# Designing a nanobody against a CBS domain protein

The nanobody covers a helix and the neighbouring strand and loop of a CBS domain-containing protein from unclassified Nitrospirota. All structures and binding outcomes here are computed predictions, not measurements.

Target: MVPVRKIMTKGVEKVDANMSVKDVAKIMKVKKIGSVLVEKDKDLIGIATETDIVRRLVADGNSPEGMQVKAIMSSPLLTVDIEKSVIDANDLMDKNHVRHLAVTEEGRIIGLVSCRDIMHPLYMEGEEW

Starting nanobody: QVQLQESGGGLVQAGGSLRLSCAASGNLDSDSLMGWYRQAPGKEREFVAAIFSIGIPLYADSVKGRFTISRDNAKNTVYLQMNSLKPEDTAVYYCASDGLDYWGQGTQVTVSS

The site comprises target D23, K26, I27, V30 and K31 (helix), E13 through D16 (strand) and M19 (loop). Numbering runs sequentially along each chain, not by an antibody scheme. Each design edits the parent, the best design so far, and only improvements carry forward.

## Design 1: D31E + S32G

Problem: The starting nanobody has no reliable placement, so contacts for these CDR1 residues are unknown. If D31E + S32G were the only difference, would predicted binding stay the same?

Solution: No, it decreases. The variant is also unplaced, so contacts cannot explain why.

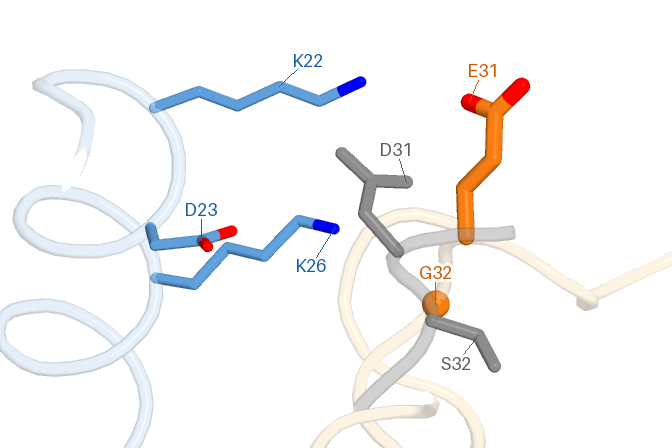
D31E + S32G near target K22, D23 and K26, with old side chains gray, new ones orange and target residues blue. Throughout, dashed lines are the polar contacts of just the one model drawn; the text goes by what most predictions agree on, which may be fewer bonds.

## Design 2: L58V + L100D

Problem: L58 (CDR2) and L100 (CDR3) likewise have no known contacts. Is the modelled complex more or less stable with L58V + L100D?

Solution: More stable, and this becomes the parent. V58 rests against target I27 and K31, while D100 finds no consistent partner. Either edit could be responsible.

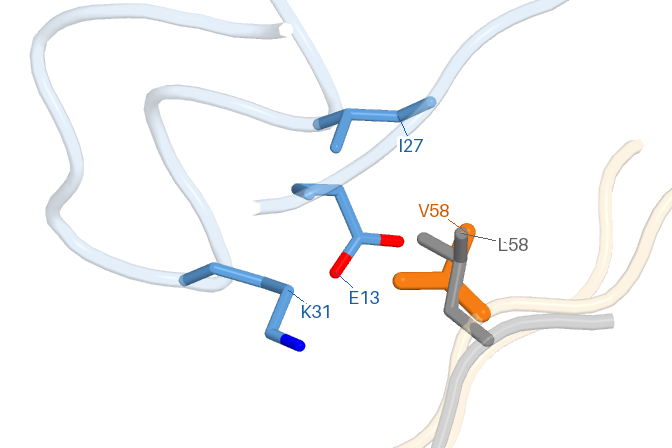
L58V with target E13, I27 and K31.

## Design 3: F52H + G99Y

Problem: F52 (CDR2) lies against target D23, K26 and I27; G99 (CDR3) makes no lasting contact. True or false: F52H + G99Y strengthens predicted binding.

Solution: False; it gets far weaker, with no dependable placement. Histidine may be too polar here, or tyrosine too bulky for a glycine position.

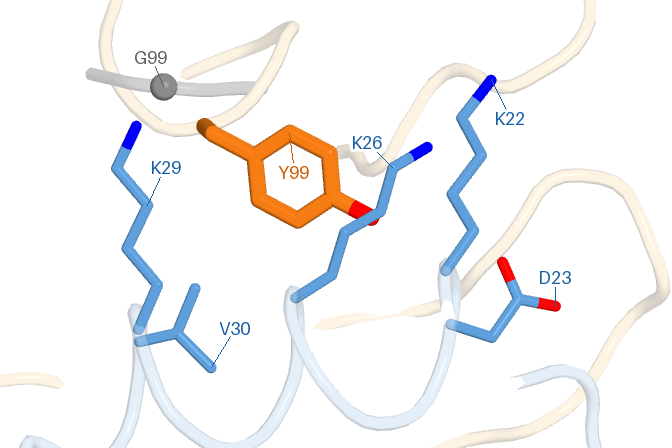
G99Y, overlaid on the earlier pose, near target K26, K29 and V30.

## Design 4: D31E + F52M

Problem: D31 forms a salt bridge with target K22 and a backbone hydrogen bond to K26. F52 meets target D23, K26 and I27. Would D31E + F52M leave predicted binding unchanged?

Solution: No, it drops sharply, and the pose becomes uncertain. Charge and hydrophobicity are preserved, so side-chain shape may matter at either position.

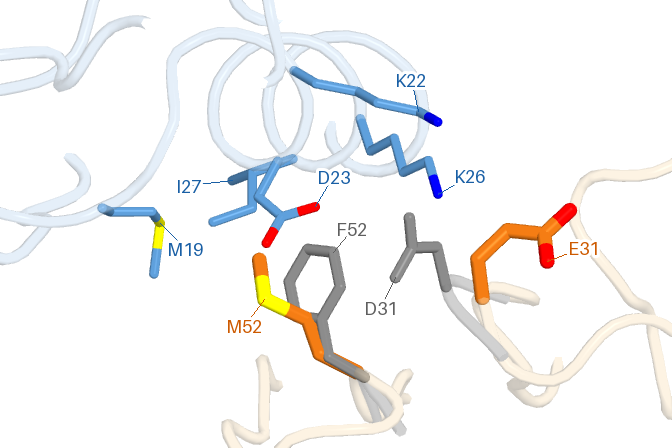
D31E + F52M, overlaid on the earlier pose, with target K22, D23, K26 and I27.

## Design 5: F52L + D98K

Problem: F52 sits on the target helix, and D98 (CDR3) forms a salt bridge with target K26. Does F52L + D98K make the modelled complex more or less stable?

Solution: Much less stable, with no reliable pose. K98 would probably repel target K26, though losing the ring at 52 may also hurt.

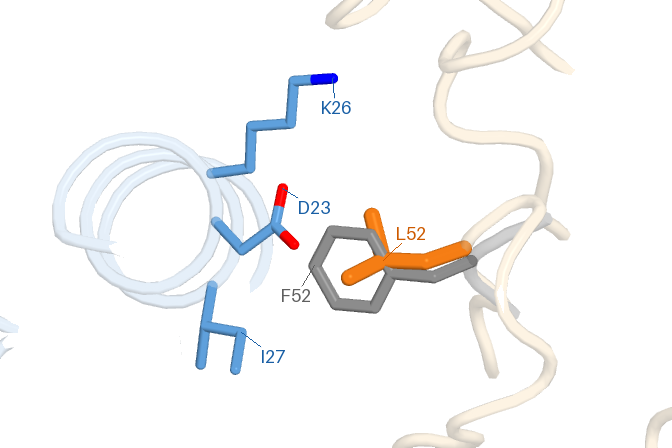
F52L, overlaid on the earlier pose, with target D23, K26 and I27.

## Design 6: V58K

Problem: V58 touches target I27 and K31. True or false: V58K strengthens predicted binding.

Solution: False; it gets far weaker, and the placement becomes unreliable. A positive charge likely fits poorly between the target's nonpolar I27 and positive K31.

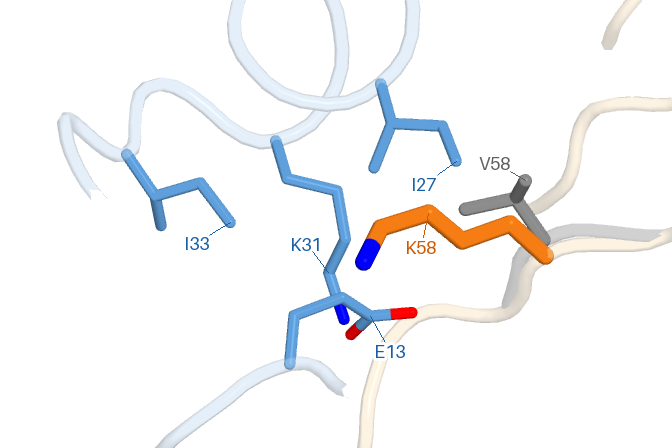
V58K, overlaid on the earlier pose, with target E13, I27 and K31.

## Design 7: I56F + V58F

Problem: In CDR2, I56 touches target M19, and V58 touches target I27 and K31. With I56F + V58F, would predicted binding stay the same?

Solution: No, it increases, and both edits carry forward. F56 keeps the M19 contact, and F58 adds target V30, which binder L33 stops touching. Together, the rings probably bury more nonpolar surface.

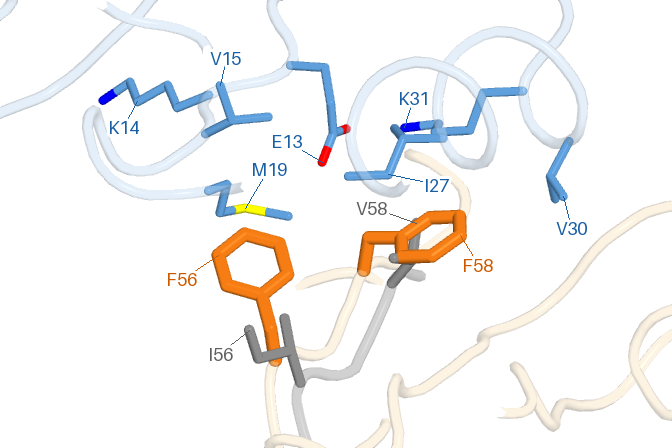
I56F + V58F with target M19, I27, V30 and K31.

## Design 8: L33K + F52T

Problem: L33 (CDR1) leans on target K26, and F52 now touches target M19, D23, K26 and I27. Is the modelled complex more or less stable with L33K + F52T?

Solution: Far less stable, without a trustworthy pose. K33 would put like charges together, and threonine covers less than a ring; either could explain it.

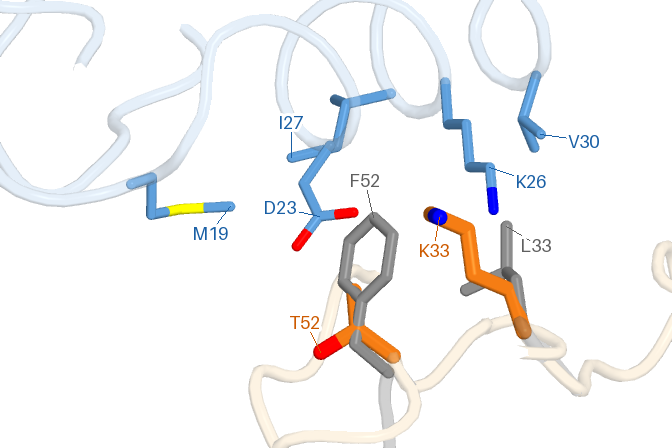
L33K + F52T, overlaid on the earlier pose, with target M19, D23, K26 and I27.

## Design 9: F56T + F58L

Problem: F56 contacts target M19, and F58 spans target I27, V30 and K31. True or false: F56T + F58L strengthens predicted binding.

Solution: False; it gets weaker. T56 only grazes M19, and L58 retains just I27. The smaller side chains apparently leave this patch less covered.

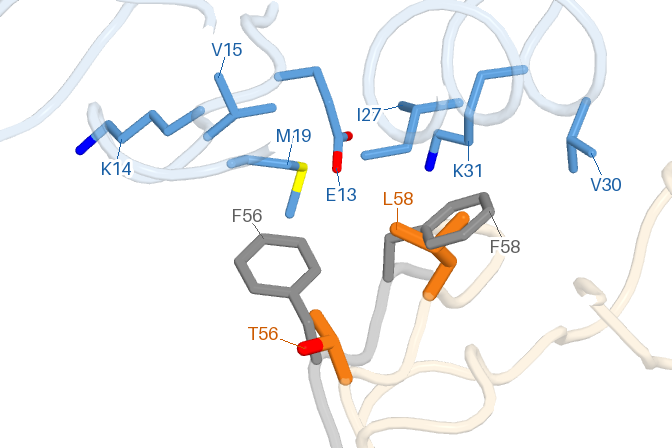
F56T + F58L with target M19, I27, V30 and K31.

## Design 10: F56E + F58Y

Problem: The same rings cover target M19, I27, V30 and K31. Would F56E + F58Y leave predicted binding unchanged?

Solution: No, it falls steeply, leaving no credible pose. A charge against M19 is plausibly costly, but the added hydroxyl at 58 could contribute.

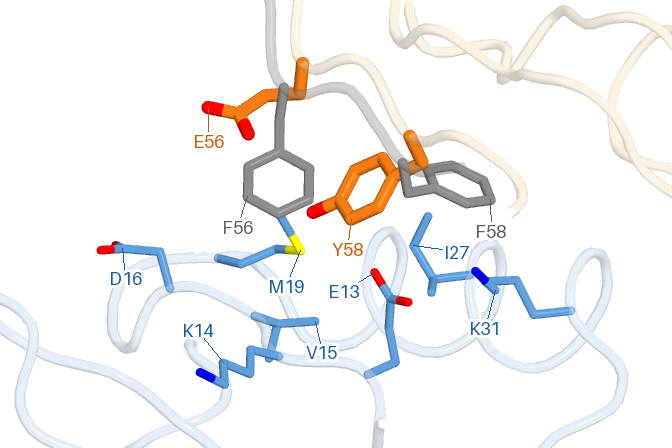
F56E + F58Y with target D16, M19, I27 and K31.

## Design 11: F52W

Problem: F52 nestles against target M19, D23, K26 and I27. Does F52W make the modelled complex more or less stable?

Solution: Much less stable, with the placement in doubt. Tryptophan is aromatic too, so the site seems to need phenylalanine's particular size and shape.

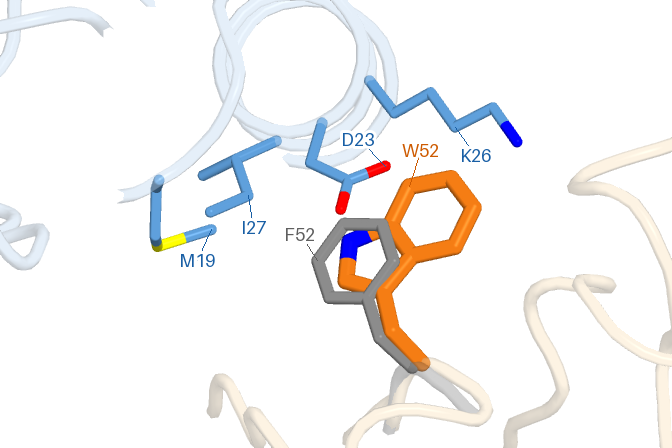
F52W, overlaid on the earlier pose, with target M19, D23, K26 and I27.

## Design 12: L33V + F52N

Problem: L33 and F52 both touch target K26, and F52 also meets M19, D23 and I27. True or false: L33V + F52N strengthens predicted binding.

Solution: False; it gets far weaker, with no settled pose. Both edits remove nonpolar bulk, probably loosening the fit around K26.

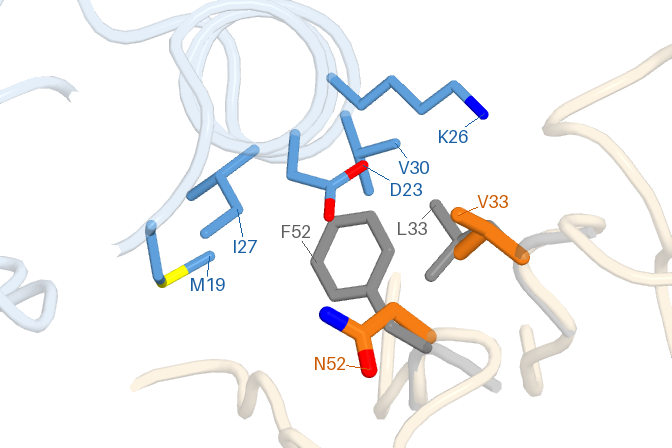
L33V + F52N, overlaid on the earlier pose, with target M19, D23, K26 and I27.

## Design 13: L33F + D98G

Problem: L33 rests on target K26 while D98 pairs with its charge. With L33F + D98G, would predicted binding stay the same?

Solution: No, it decreases greatly, and the pose is unreliable. Glycine cannot form the salt bridge, and F33 may crowd the lysine; their effects cannot be separated.

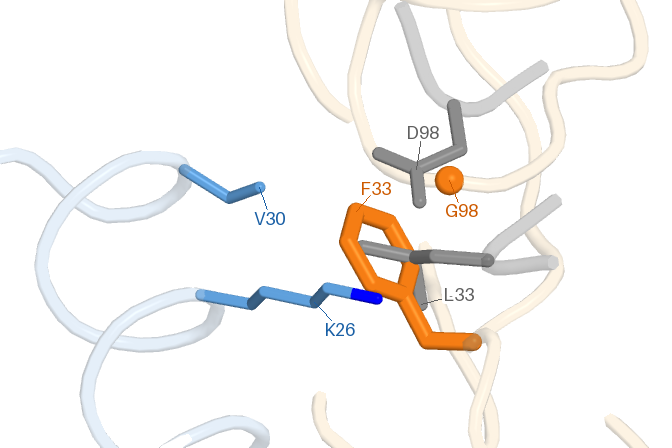
L33F + D98G with target K26 and V30.

## Design 14: D100Y

Problem: In the current parent, D100 forms a salt bridge with target K29. Is the modelled complex more or less stable with D100Y?

Solution: Less stable. Y100 makes no consistent target contact, so the lost charge pairing is the likely cause.

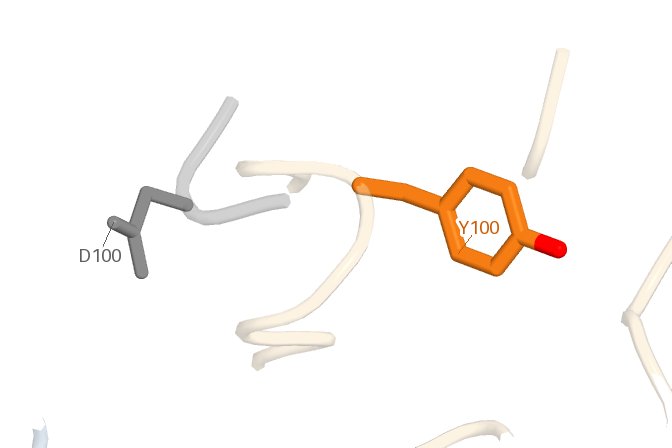
D100Y, with the old binder overlaid on the new pose and no target residue close enough to draw.

## Design 15: F56Y

Problem: F56 lies on target M19. True or false: F56Y strengthens predicted binding.

Solution: False; it is essentially unchanged, and the parent keeps F56. Y56 still lies on M19, suggesting that the ring does the work and the hydroxyl is tolerated.

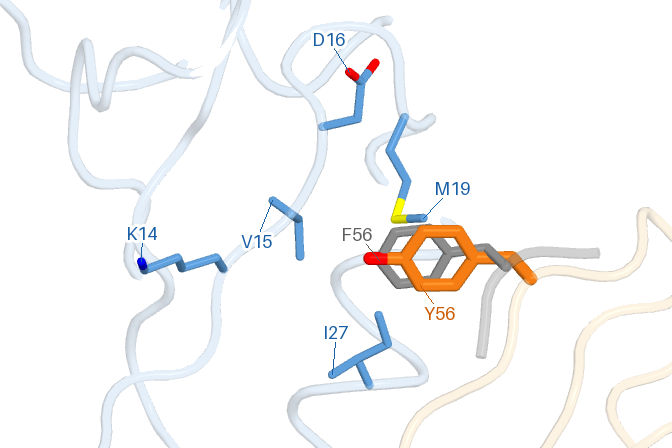
F56Y with target D16, M19 and I27.

## Design 16: S32N + I54S

Problem: Neither S32 (CDR1) nor I54 (CDR2) consistently touches the target. Would S32N + I54S leave predicted binding unchanged?

Solution: No, it increases, making this the parent. Neither new residue makes a lasting target contact, so contacts do not explain the gain.

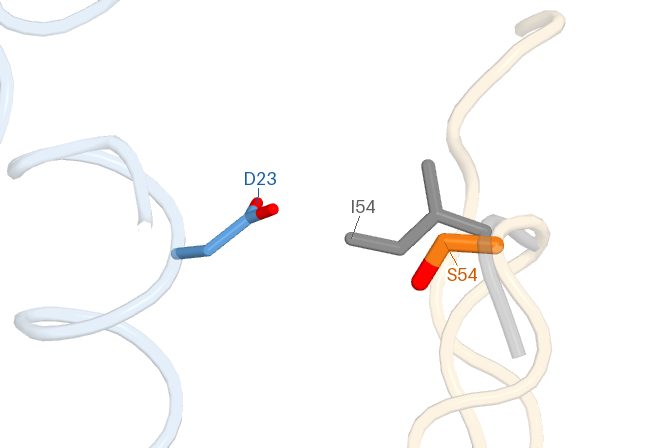
I54S near target D23.

## Design 17: D31S

Problem: D31 now only brushes target K22 and K26. Does D31S make the modelled complex more or less stable?

Solution: More stable, and the edit is kept. S31 has no regular partner, but neighbouring N32 gains a hydrogen bond to target D23. Removing the charge may let CDR1 settle nearer that acidic residue.

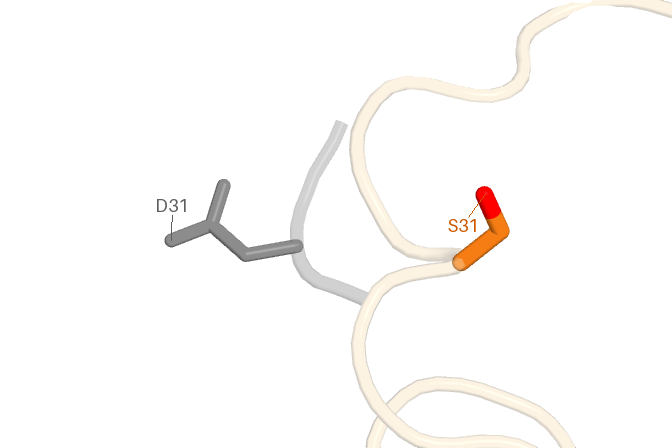
D31S, with the old binder overlaid on the new pose and no target residue close enough to draw.

## What this target wants

Design 17 is the best overall, carrying D31S + S32N + I54S + I56F + L58F + L100D. It is predicted to bind far better than the start, with moderate confidence in its interface.

Final nanobody: QVQLQESGGGLVQAGGSLRLSCAASGNLDSSNLMGWYRQAPGKEREFVAAIFSSGFPFYADSVKGRFTISRDNAKNTVYLQMNSLKPEDTAVYYCASDGDDYWGQGTQVTVSS

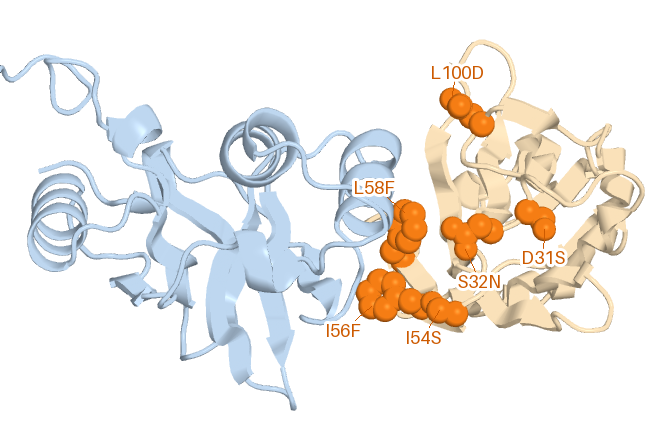
The final complex, with the target pale blue, the binder pale orange and side chains that differ from the start as orange spheres.

The predictions favor aromatic cover for target M19, I27 and V30, supplied by binder F52, F56 and F58 alongside framework F47. Position 52 appears strictest: every design replacing it fares far worse, although only F52W is tested alone. Position 56 accepts phenylalanine or tyrosine.

Around this core, they favor partners for the target's charged residues. Binder L33 and D98 engage target K26, and N32 hydrogen-bonds to target D23, with serine preferred over aspartate at binder position 31. Target K31 meets the backbone of binder Y59 and forms a salt bridge with framework D61, despite the nearby like charge of binder K64. Aspartate beats tyrosine at binder position 100, though its salt bridge is absent from the final model.

The predictions argue against lysine at binder position 58 and, from paired edits only, against shrinking the rings at 56 and 58, adding charge at 56, or replacing L33 or D98.